Engineer: The target is a dihydropyrimidine dehydrogenase [NADP(+)]-like protein from Euteleostomi, possibly a single domain of it: MGIPQIRNPELPPANEMPEIYHAPIALIGCGPASISCGSFLARLGYDNITIFEKQMWIGGLSTAEIPQFRLPYEVVKFEIDLMKDLGVKVICEKGLGVDGMTLTSLKEEGFKAVFIGI

The starting design is a 68-residue minibinder: GPEAAALLELDDVTIRLEDRDGYSYVEVGPAGSPPRYRRRMPASRLPFSDEVYADAFELADRVRAEQQ

This is the structural model for those sequences.
């Protein structure tokens, strides 16, 4: 995992970016693939990224998710905090199949992209 | 099965990523179509490396240009 990841400093300010960079992007599940994807996109200037995580734990992590990372909790928490500092949002107790959420309902809410990490 | 997998649809392009057997596989093509490009590179410890994403998005730009 990289240490300090920041928005590409060569990019224009957010208000000067093309509109596609403000389009809502949904990342399903707060696993390693969603964290890496969200952080990468945020560094490229996408500023409307939301991770939906089915568990209720703060920051999208629970003890049950740590083994899938195969890393100490503190390392994983650090990566999540960096991702959040880049502006990626995490909403817990949400995900495909929860409270009627589907790919169709996400599109109807205005999401222009969906990422599913397994 | 794969050790990690992801699917992203963005801007009419589908990106499929898969880590298996020490490699990251990248497949990119028009949404709703079979992949047009396939790549592989050594896997990182965690899915997926910046190089994997950079390659995937470069291929996505290529697919979009070819569709115009």
């Amino acid at each position: 995992m990289g240490i300090p990841q920041i928005r590409n400093p060569e990019l224009p300010p957010a208000n000067e970016m093309p509109e596609i960079y403000h389009a809502p992007i949904a990342l399903i599940g707060c696993g390693p693939a969603s964290i890496s994807c969200g952080s990468f996109l945020a560094r490229l200037g996408y500023d409307n990224i939301t991770i939906f995580e089915k568990q209720m734990w703060i920051g999208g992590l629970s003890t049950a998710e740590i083994p899938q990372f195969r890393l100490p909790y503190e390392v994983v928490k650090f990566e999540i905090d960096l991702m959040k500092d880049l502006g990626v949002k995490v909403i817990c107790e949400k995900g495909l199949g929860v409270d009627g959420m589907t790919l169709t309902s996400l599109k109807e809410e205005g999401f222009k992209a969906v990422f599913i990490g397994i | 099965g794969p050790e990690a997998a992801a699917l992203l649809e963005l801007d009419d392009v589908t990106i499929r990523l898969e880590d298996r057997d020490g490699y990251s596989y990248v497949e990119v093509g028009p949404a709703g179509s079979p992949p047009r490009y396939r790549r592989r590179m050594p896997a990182s410890r965690l899915p997926f490396s910046d190089e994997v994403y950079a390659d995937a998005f470069e291929l996505a730009d290529r697919v979009r240009a070819e569709q115009q």

Where do the two meet?

Analyst: In two main areas. The binder's first strand pairs with the target strand running from Ala113 to Gly117, with backbone hydrogen bonds from binder Ala5, Leu7 and Glu9 to target Ile118, Ile116 and Val114. Further along, a binder loop carrying Leu46, Pro47 and Phe48 leads into a helix carrying Asp50, Tyr53, Ala54 and Phe57. These lie mostly against the target helix that spans Pro32 to Arg43. All the structures and binding effects here come from computation, not measurement.

Engineer: Each round is compared with the best design so far, the reference. Describe the change in predicted affinity from Leu46Glu.

Analyst: Predicted affinity falls. Binder Leu46 sits in the loop, resting against target Met1, Phe69 and Leu71. With glutamate there is no reliable model of the complex, so its contacts are unknown. A reasonable inference is that a negative charge is unwelcome in these surroundings. The starting design remains the reference.

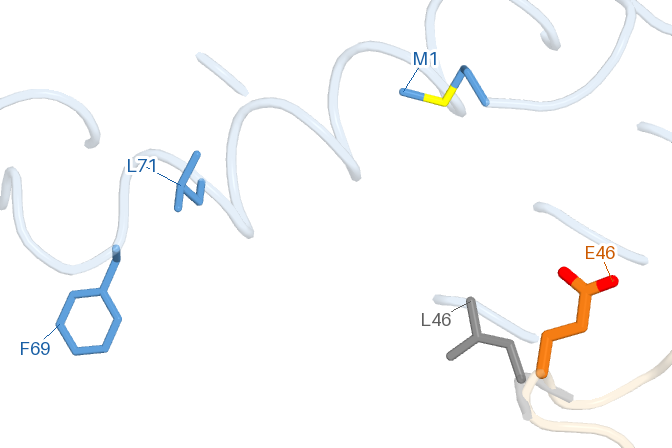
Leu46Glu beside target Met1, Phe69 and Leu71, with the old side chain in gray, the new one in orange and target residues in blue. Here and below, any dashes link polar atoms that lie close in one sampled model; some don't hold up in repeat predictions, and the text doesn't count them.

Engineer: Leu7Val+Tyr53Ile: good idea or bad idea for binding?

Analyst: Bad idea by the prediction; binding drops sharply. Binder Leu7 pairs through its backbone with target Ile116. Binder Tyr53 lies against target Ser36, Cys37 and Phe40, and hydrogen-bonds to Ser36 and the backbones of Ala33 and Cys37. Isoleucine has neither the ring nor the hydroxyl for that job. However, the variant cannot be docked with confidence, and the two substitutions come together, so neither can be singled out. Both are dropped.

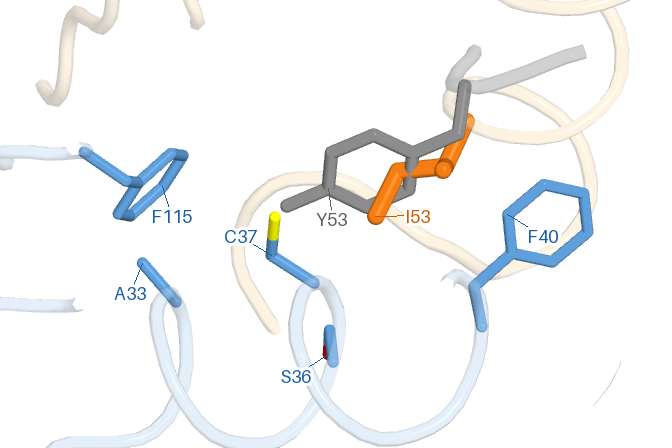
Tyr53Ile with target Ala33, Ser36, Cys37, Phe40 and Phe115.

Engineer: Does Pro47Ser cost us anything in binding to the target?

Analyst: Yes, predicted binding is lost to a clear degree. Binder Pro47 touches target Pro32, and its backbone hydrogen-bonds to target Ser36. The serine version has no dependable placement. Proline's ring restricts the backbone, so it may hold the loop in a shape that suits the start of the target helix. Pro47 stays.

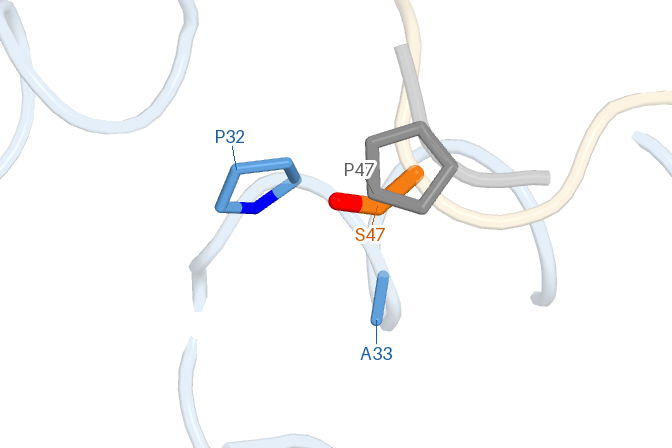
Pro47Ser next to target Pro32 and Ala33.

Engineer: Choose one label for Phe57Met: beneficial, detrimental, or neutral.

Analyst: Beneficial, as modelled. This position on the binder helix contacts target Phe40 and Leu41 both before and after, so the contacts do not explain the gain. Methionine is flexible and still hydrophobic, and may simply settle more comfortably against that surface. The Met57 design becomes the reference.

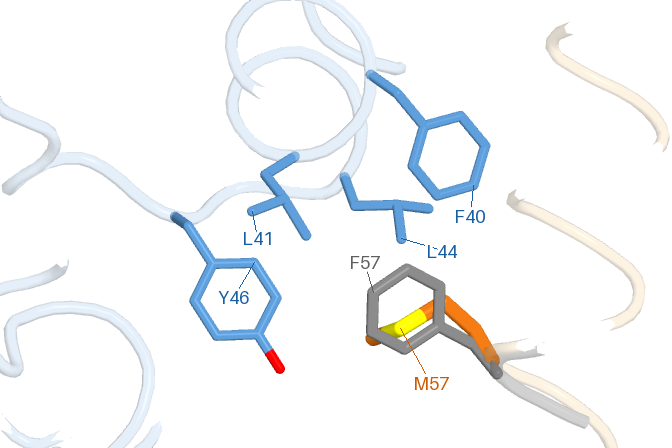
Phe57Met among target Phe40, Leu41, Leu44 and Tyr46.

Engineer: State how Leu46Met alters the interaction between binder and target.

Analyst: It leaves the predicted interaction about the same. In the current reference, binder Leu46 touches only target Leu71. Methionine keeps that contact and also reaches Met1, Pro32 and Phe69. The wider nonpolar footprint brings no evident benefit, a reminder that touching more residues need not mean a better fit. Leu46 is retained.

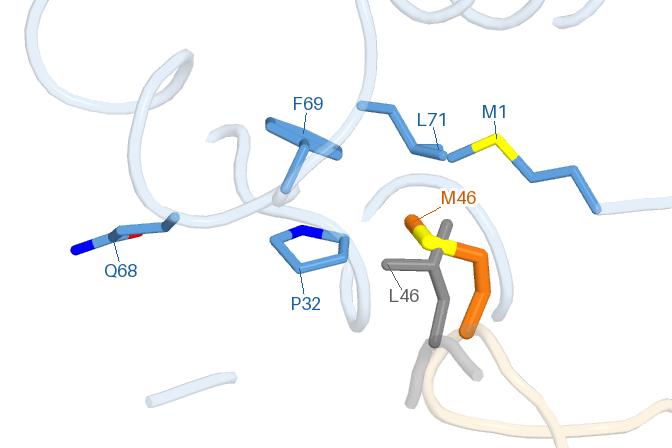
Leu46Met with target Met1, Pro32, Gln68, Phe69 and Leu71.

Engineer: What happens to predicted affinity with Ala5Ser?

Analyst: Predicted affinity holds steady. Binder Ala5, on the pairing strand, both touches target Ile118 and forms a backbone hydrogen bond with it. Serine keeps the bond and gives up the packing, while elsewhere binder Arg45 comes against target Leu71. The backbone bond probably matters more here than the small side chain does. The reference is unchanged.

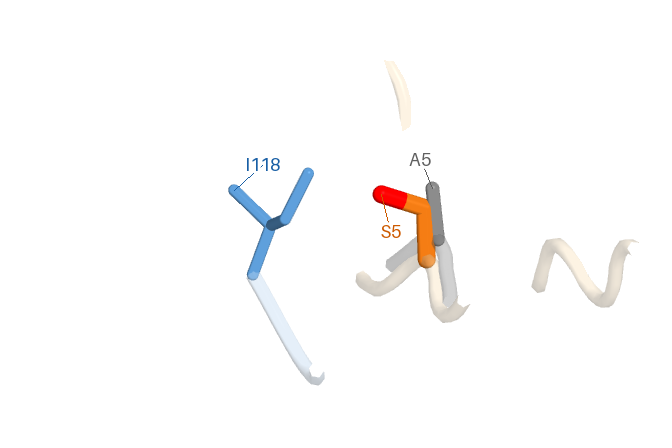
Ala5Ser beside target Ile118.

Engineer: Is Ala5Met a good or a bad idea?

Analyst: Neither, really. Computed binding stays about level. Methionine also preserves the backbone bond to target Ile118, and despite its length it does not retain alanine's packing there. With a small polar residue and a long nonpolar one both tolerated, this position appears to contribute mainly through strand pairing. Ala5 stays.

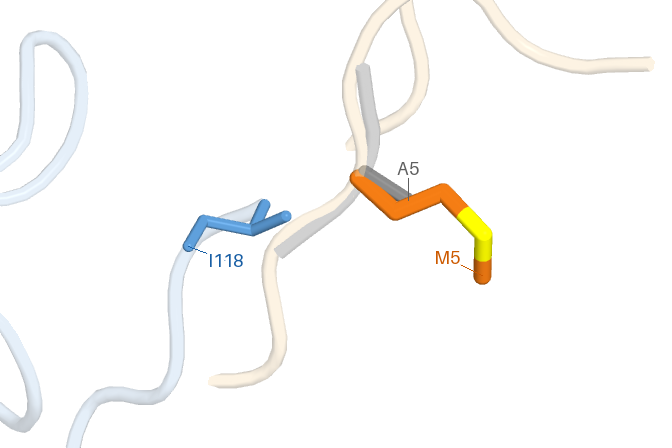
Ala5Met beside target Ile118.

Engineer: Is there any cost to binding from Pro47Tyr?

Analyst: Yes, binding is predicted to weaken. Tyrosine still touches target Pro32, but it now packs against Ser36 without proline's backbone hydrogen bond to it. Binder Phe48 loses its own backbone bond to Ser36, and binder Tyr53 loses its bond to the backbone of target Cys37. A new contact between binder Met57 and target Tyr46 does not make up the difference. Since both serine and tyrosine fare worse, proline probably positions the loop and its neighbors for hydrogen bonding. It is kept.

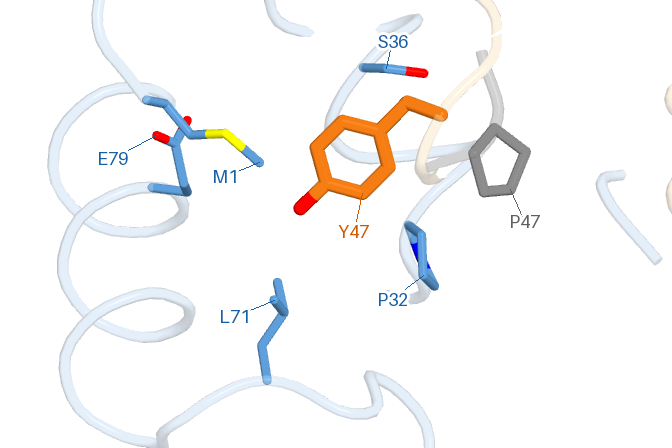
Pro47Tyr with target Met1, Pro32, Ser36, Leu71 and Glu79.

Engineer: Label Ala6Trp: beneficial, detrimental, or neutral?

Analyst: Detrimental, and strongly so in the prediction. Binder Ala6 sits on the pairing strand with its methyl group against target Phe115. Tryptophan yields no trustworthy bound arrangement. The likely reason is space: a large double ring where a methyl fits could keep the two strands from closing together. Ala6 remains.

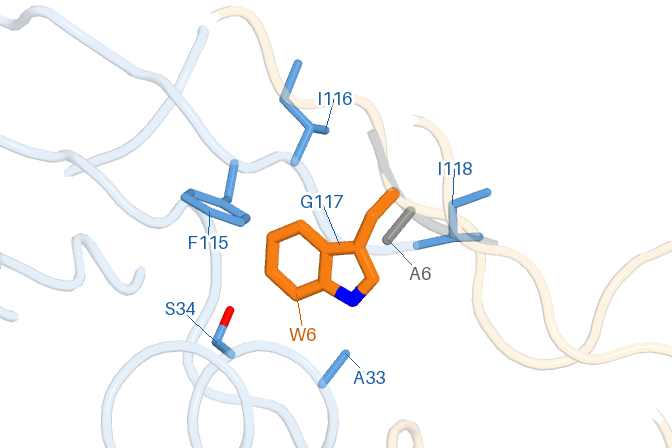
Ala6Trp with target Ala33, Ser34, Phe115, Ile116, Gly117 and Ile118.

Engineer: How does Leu46Arg alter the interaction?

Analyst: The predicted interaction is enhanced. Binder Leu46 lies against target Leu71, whereas arginine forms a salt bridge with target Glu79. That suggests one reading of all three substitutions here: a long, positive side chain can pair with Glu79, neutral methionine gains nothing from it, and glutamate may be repelled by it. Arg46 joins Met57 in the reference.

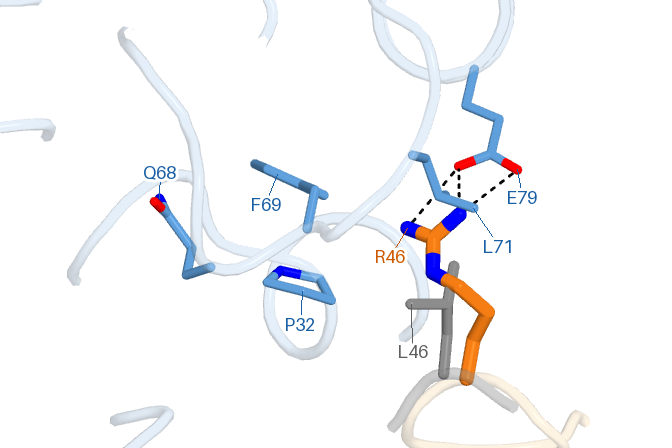
Leu46Arg with target Pro32, Gln68, Phe69, Leu71 and Glu79.

Engineer: Describe the change in predicted affinity from Phe48Leu.

Analyst: Predicted affinity falls steeply. Binder Phe48, in the loop, rests on target Ala33 and makes a backbone hydrogen bond to target Ser36. With leucine, the model finds no convincing way to seat the binder. Leucine is hydrophobic too, so the inference is that size and shape matter: a flat ring may cover the small alanine in a way a branched chain cannot. Phe48 stays.

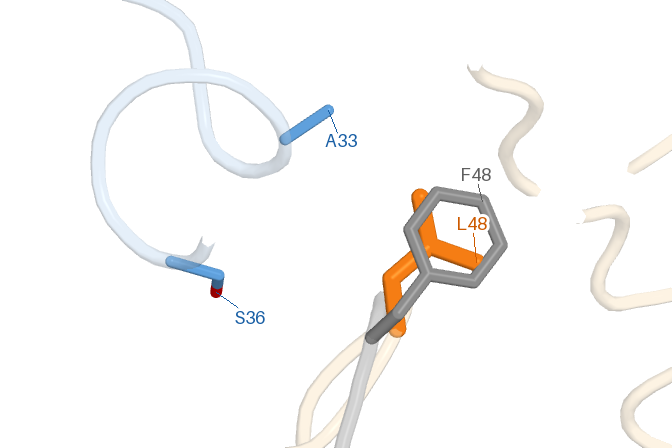
Phe48Leu near target Ala33 and Ser36.

Engineer: Glu9Leu: good idea or bad idea for binding?

Analyst: Good idea; predicted affinity rises a great deal. Binder Glu9 contributes a backbone hydrogen bond to target Val114, with no packing from its side chain. Leucine keeps that bond and adds contact with Leu103, on a neighboring target helix. Replacing a carboxylate with a nonpolar group probably lets this strand position bury hydrophobic surface while it pairs. Leu9 is carried forward with Arg46 and Met57.

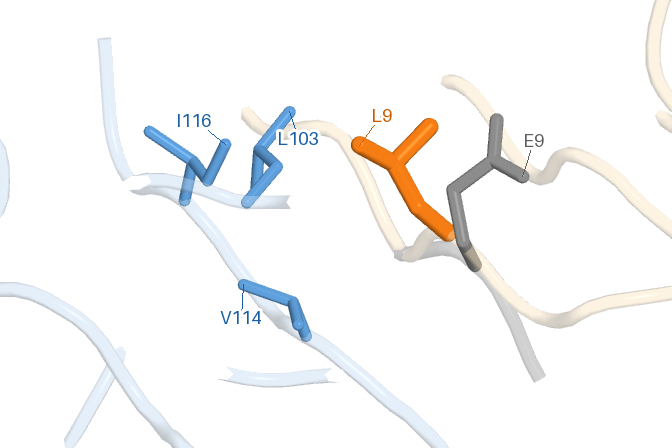
Glu9Leu with target Leu103, Val114 and Ile116.

Engineer: On this updated reference, does Phe48Leu cost us anything?

Analyst: Yes, the predicted loss is again large. In the reference, binder Phe48 still has its contact with target Ala33 and its backbone bond to Ser36, and the leucine variant again cannot be placed reliably. The improved strand evidently does not compensate for this change in the loop, which suggests that the binder depends on both areas. The reference stands.

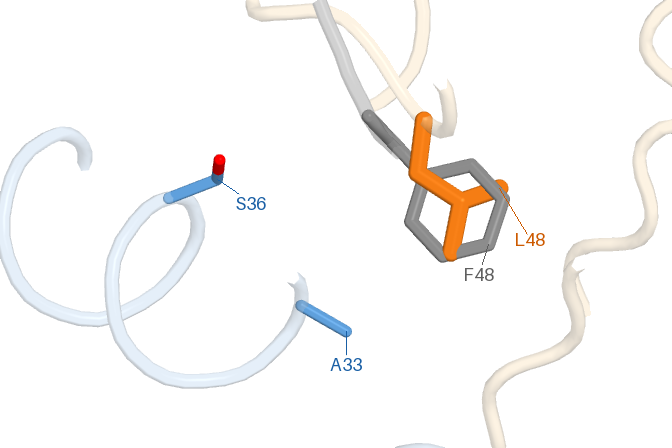
Phe48Leu in the Leu9 design, near target Ala33 and Ser36.

Engineer: Choose one label for Met57Trp.

Analyst: Neutral, by the prediction. In this reference, binder Met57 lies against target Tyr46. Tryptophan keeps that contact, adds a hydrogen bond to the same tyrosine and reaches target Leu41, yet gives no clear advantage. The position evidently has room for a large ring, so bulk alone is unlikely to explain the earlier preference for methionine over phenylalanine. Met57 is retained.

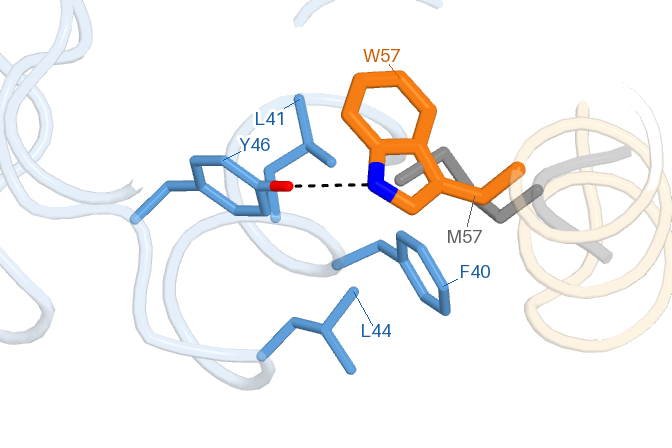
Met57Trp among target Phe40, Leu41, Leu44 and Tyr46.

Engineer: State how Leu7Ala alters the interaction.

Analyst: The modelled interaction is greatly diminished. Binder residue 7 has a backbone hydrogen bond to target Ile116 with either side chain, so the contacts do not account for the drop. Leucine's bulk may shield the strand pairing from water or support the binder's own fold, and alanine would do less of either. Leu7 stays.

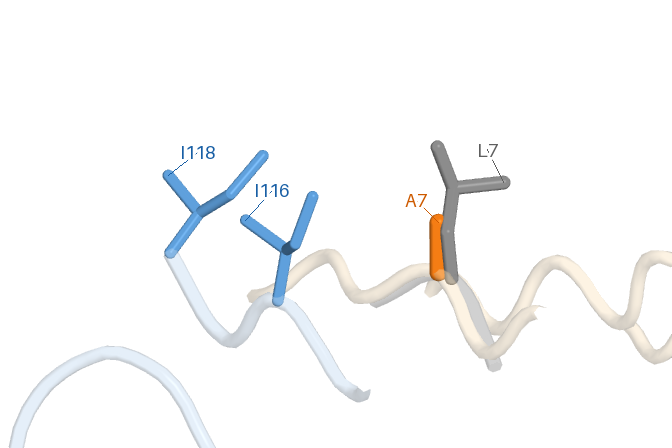
Leu7Ala beside target Ile116 and Ile118.

Engineer: And the change in predicted affinity from Leu7Val+Tyr53Leu?

Analyst: Predicted affinity falls a long way. Binder Val7 keeps the backbone bond to target Ile116. Binder Leu53 still touches target Ser36 and Phe40, but loses tyrosine's packing on Cys37 and its hydrogen bonds to Ala33, Ser36 and Cys37. Binder Arg46 also trades a contact with target Leu71 for one with Ile35. The missing hydrogen bonds are a plausible cause, but valine is smaller than leucine, and alanine at that position is costly by itself. Either substitution could contribute, and neither is kept.

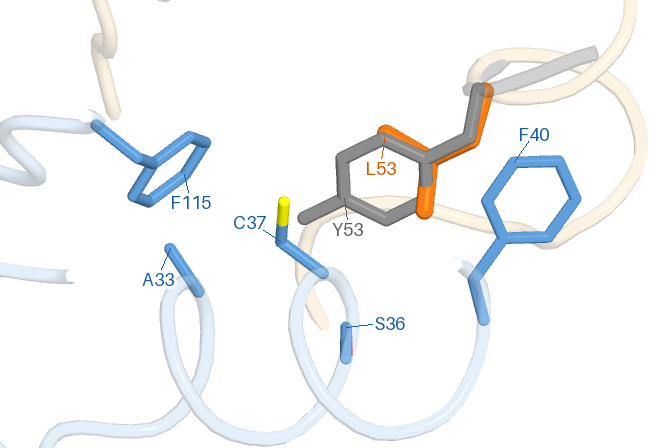
Tyr53Leu with target Ala33, Ser36, Cys37, Phe40 and Phe115.

Engineer: Is Leu7Ile+Leu10Met a good or a bad idea?

Analyst: Good idea, with predicted affinity rising. Binder Ile7 keeps the backbone bond to target Ile116 and adds packing against Ile116 and Ile118. Binder Met10, just past the strand, touches target Ala113 as leucine did. Isoleucine preserves leucine's bulk, and its branching near the backbone suits a strand. The new contacts make it a plausible contributor, but the gain belongs to the pair, since neither is tried alone. Both enter the reference.

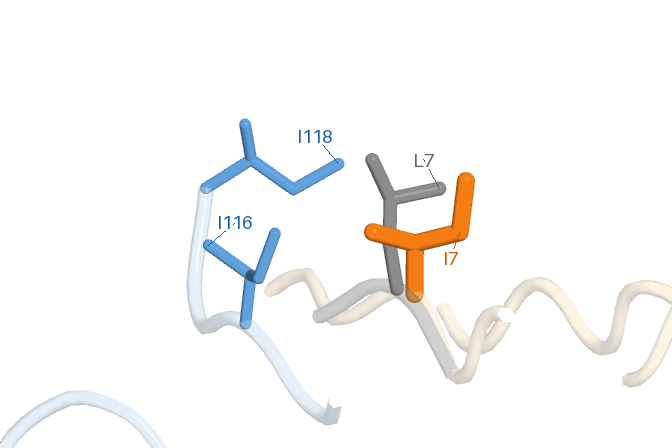
Leu7Ile beside target Ile116 and Ile118.

Engineer: Which design comes out best overall?

Analyst: That one, carrying Leu7Ile+Glu9Leu+Leu10Met+Leu46Arg+Phe57Met: GPEAAAILLMDDVTIRLEDRDGYSYVEVGPAGSPPRYRRRMPASRRPFSDEVYADAMELADRVRAEQQ

It is predicted to bind far better than the starting design, and its interface is modelled with confidence. It also shows a salt bridge between binder Asp11 and target Lys107 that the starting design lacks.

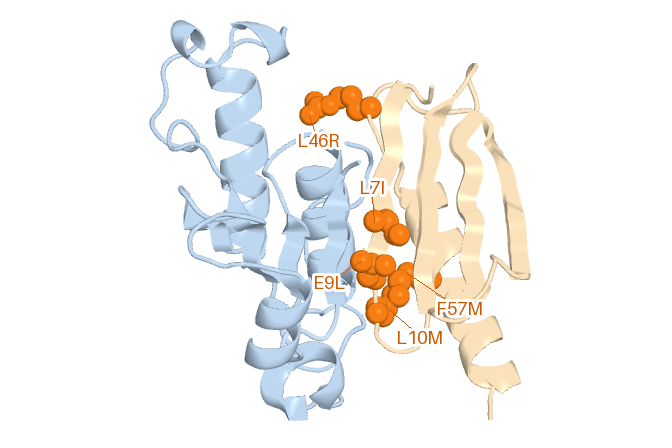
The whole final complex, with the target in pale blue, the binder in pale orange and the side chains that differ from the start as orange spheres.

Engineer: So what does this target want from a binder?

Analyst: The predictions favor a strand that pairs with target Val114, Ile116 and Ile118 and carries well-fitted nonpolar side chains. That means a small residue at binder position 6 against target Phe115, a full-sized aliphatic one at 7, and leucine at 9 to reach target Leu103, the largest gain from any round. Isoleucine at 7 is favored in combination with methionine at 10, while position 5 is tolerant.

In the loop, they favor arginine at binder position 46 for target Glu79, followed by Pro47 and Phe48 with their backbone bonds to target Ser36. On the binder helix, the best design keeps Asp50 paired with target Arg43 and Tyr53 hydrogen-bonded to the target helix, though tyrosine's importance is never isolated. Methionine and tryptophan serve about equally at 57.

They disfavor tryptophan at 6, alanine at 7, a negative charge at 46, serine or tyrosine at 47, leucine at 48, and valine at 7 combined with an aliphatic residue at 53.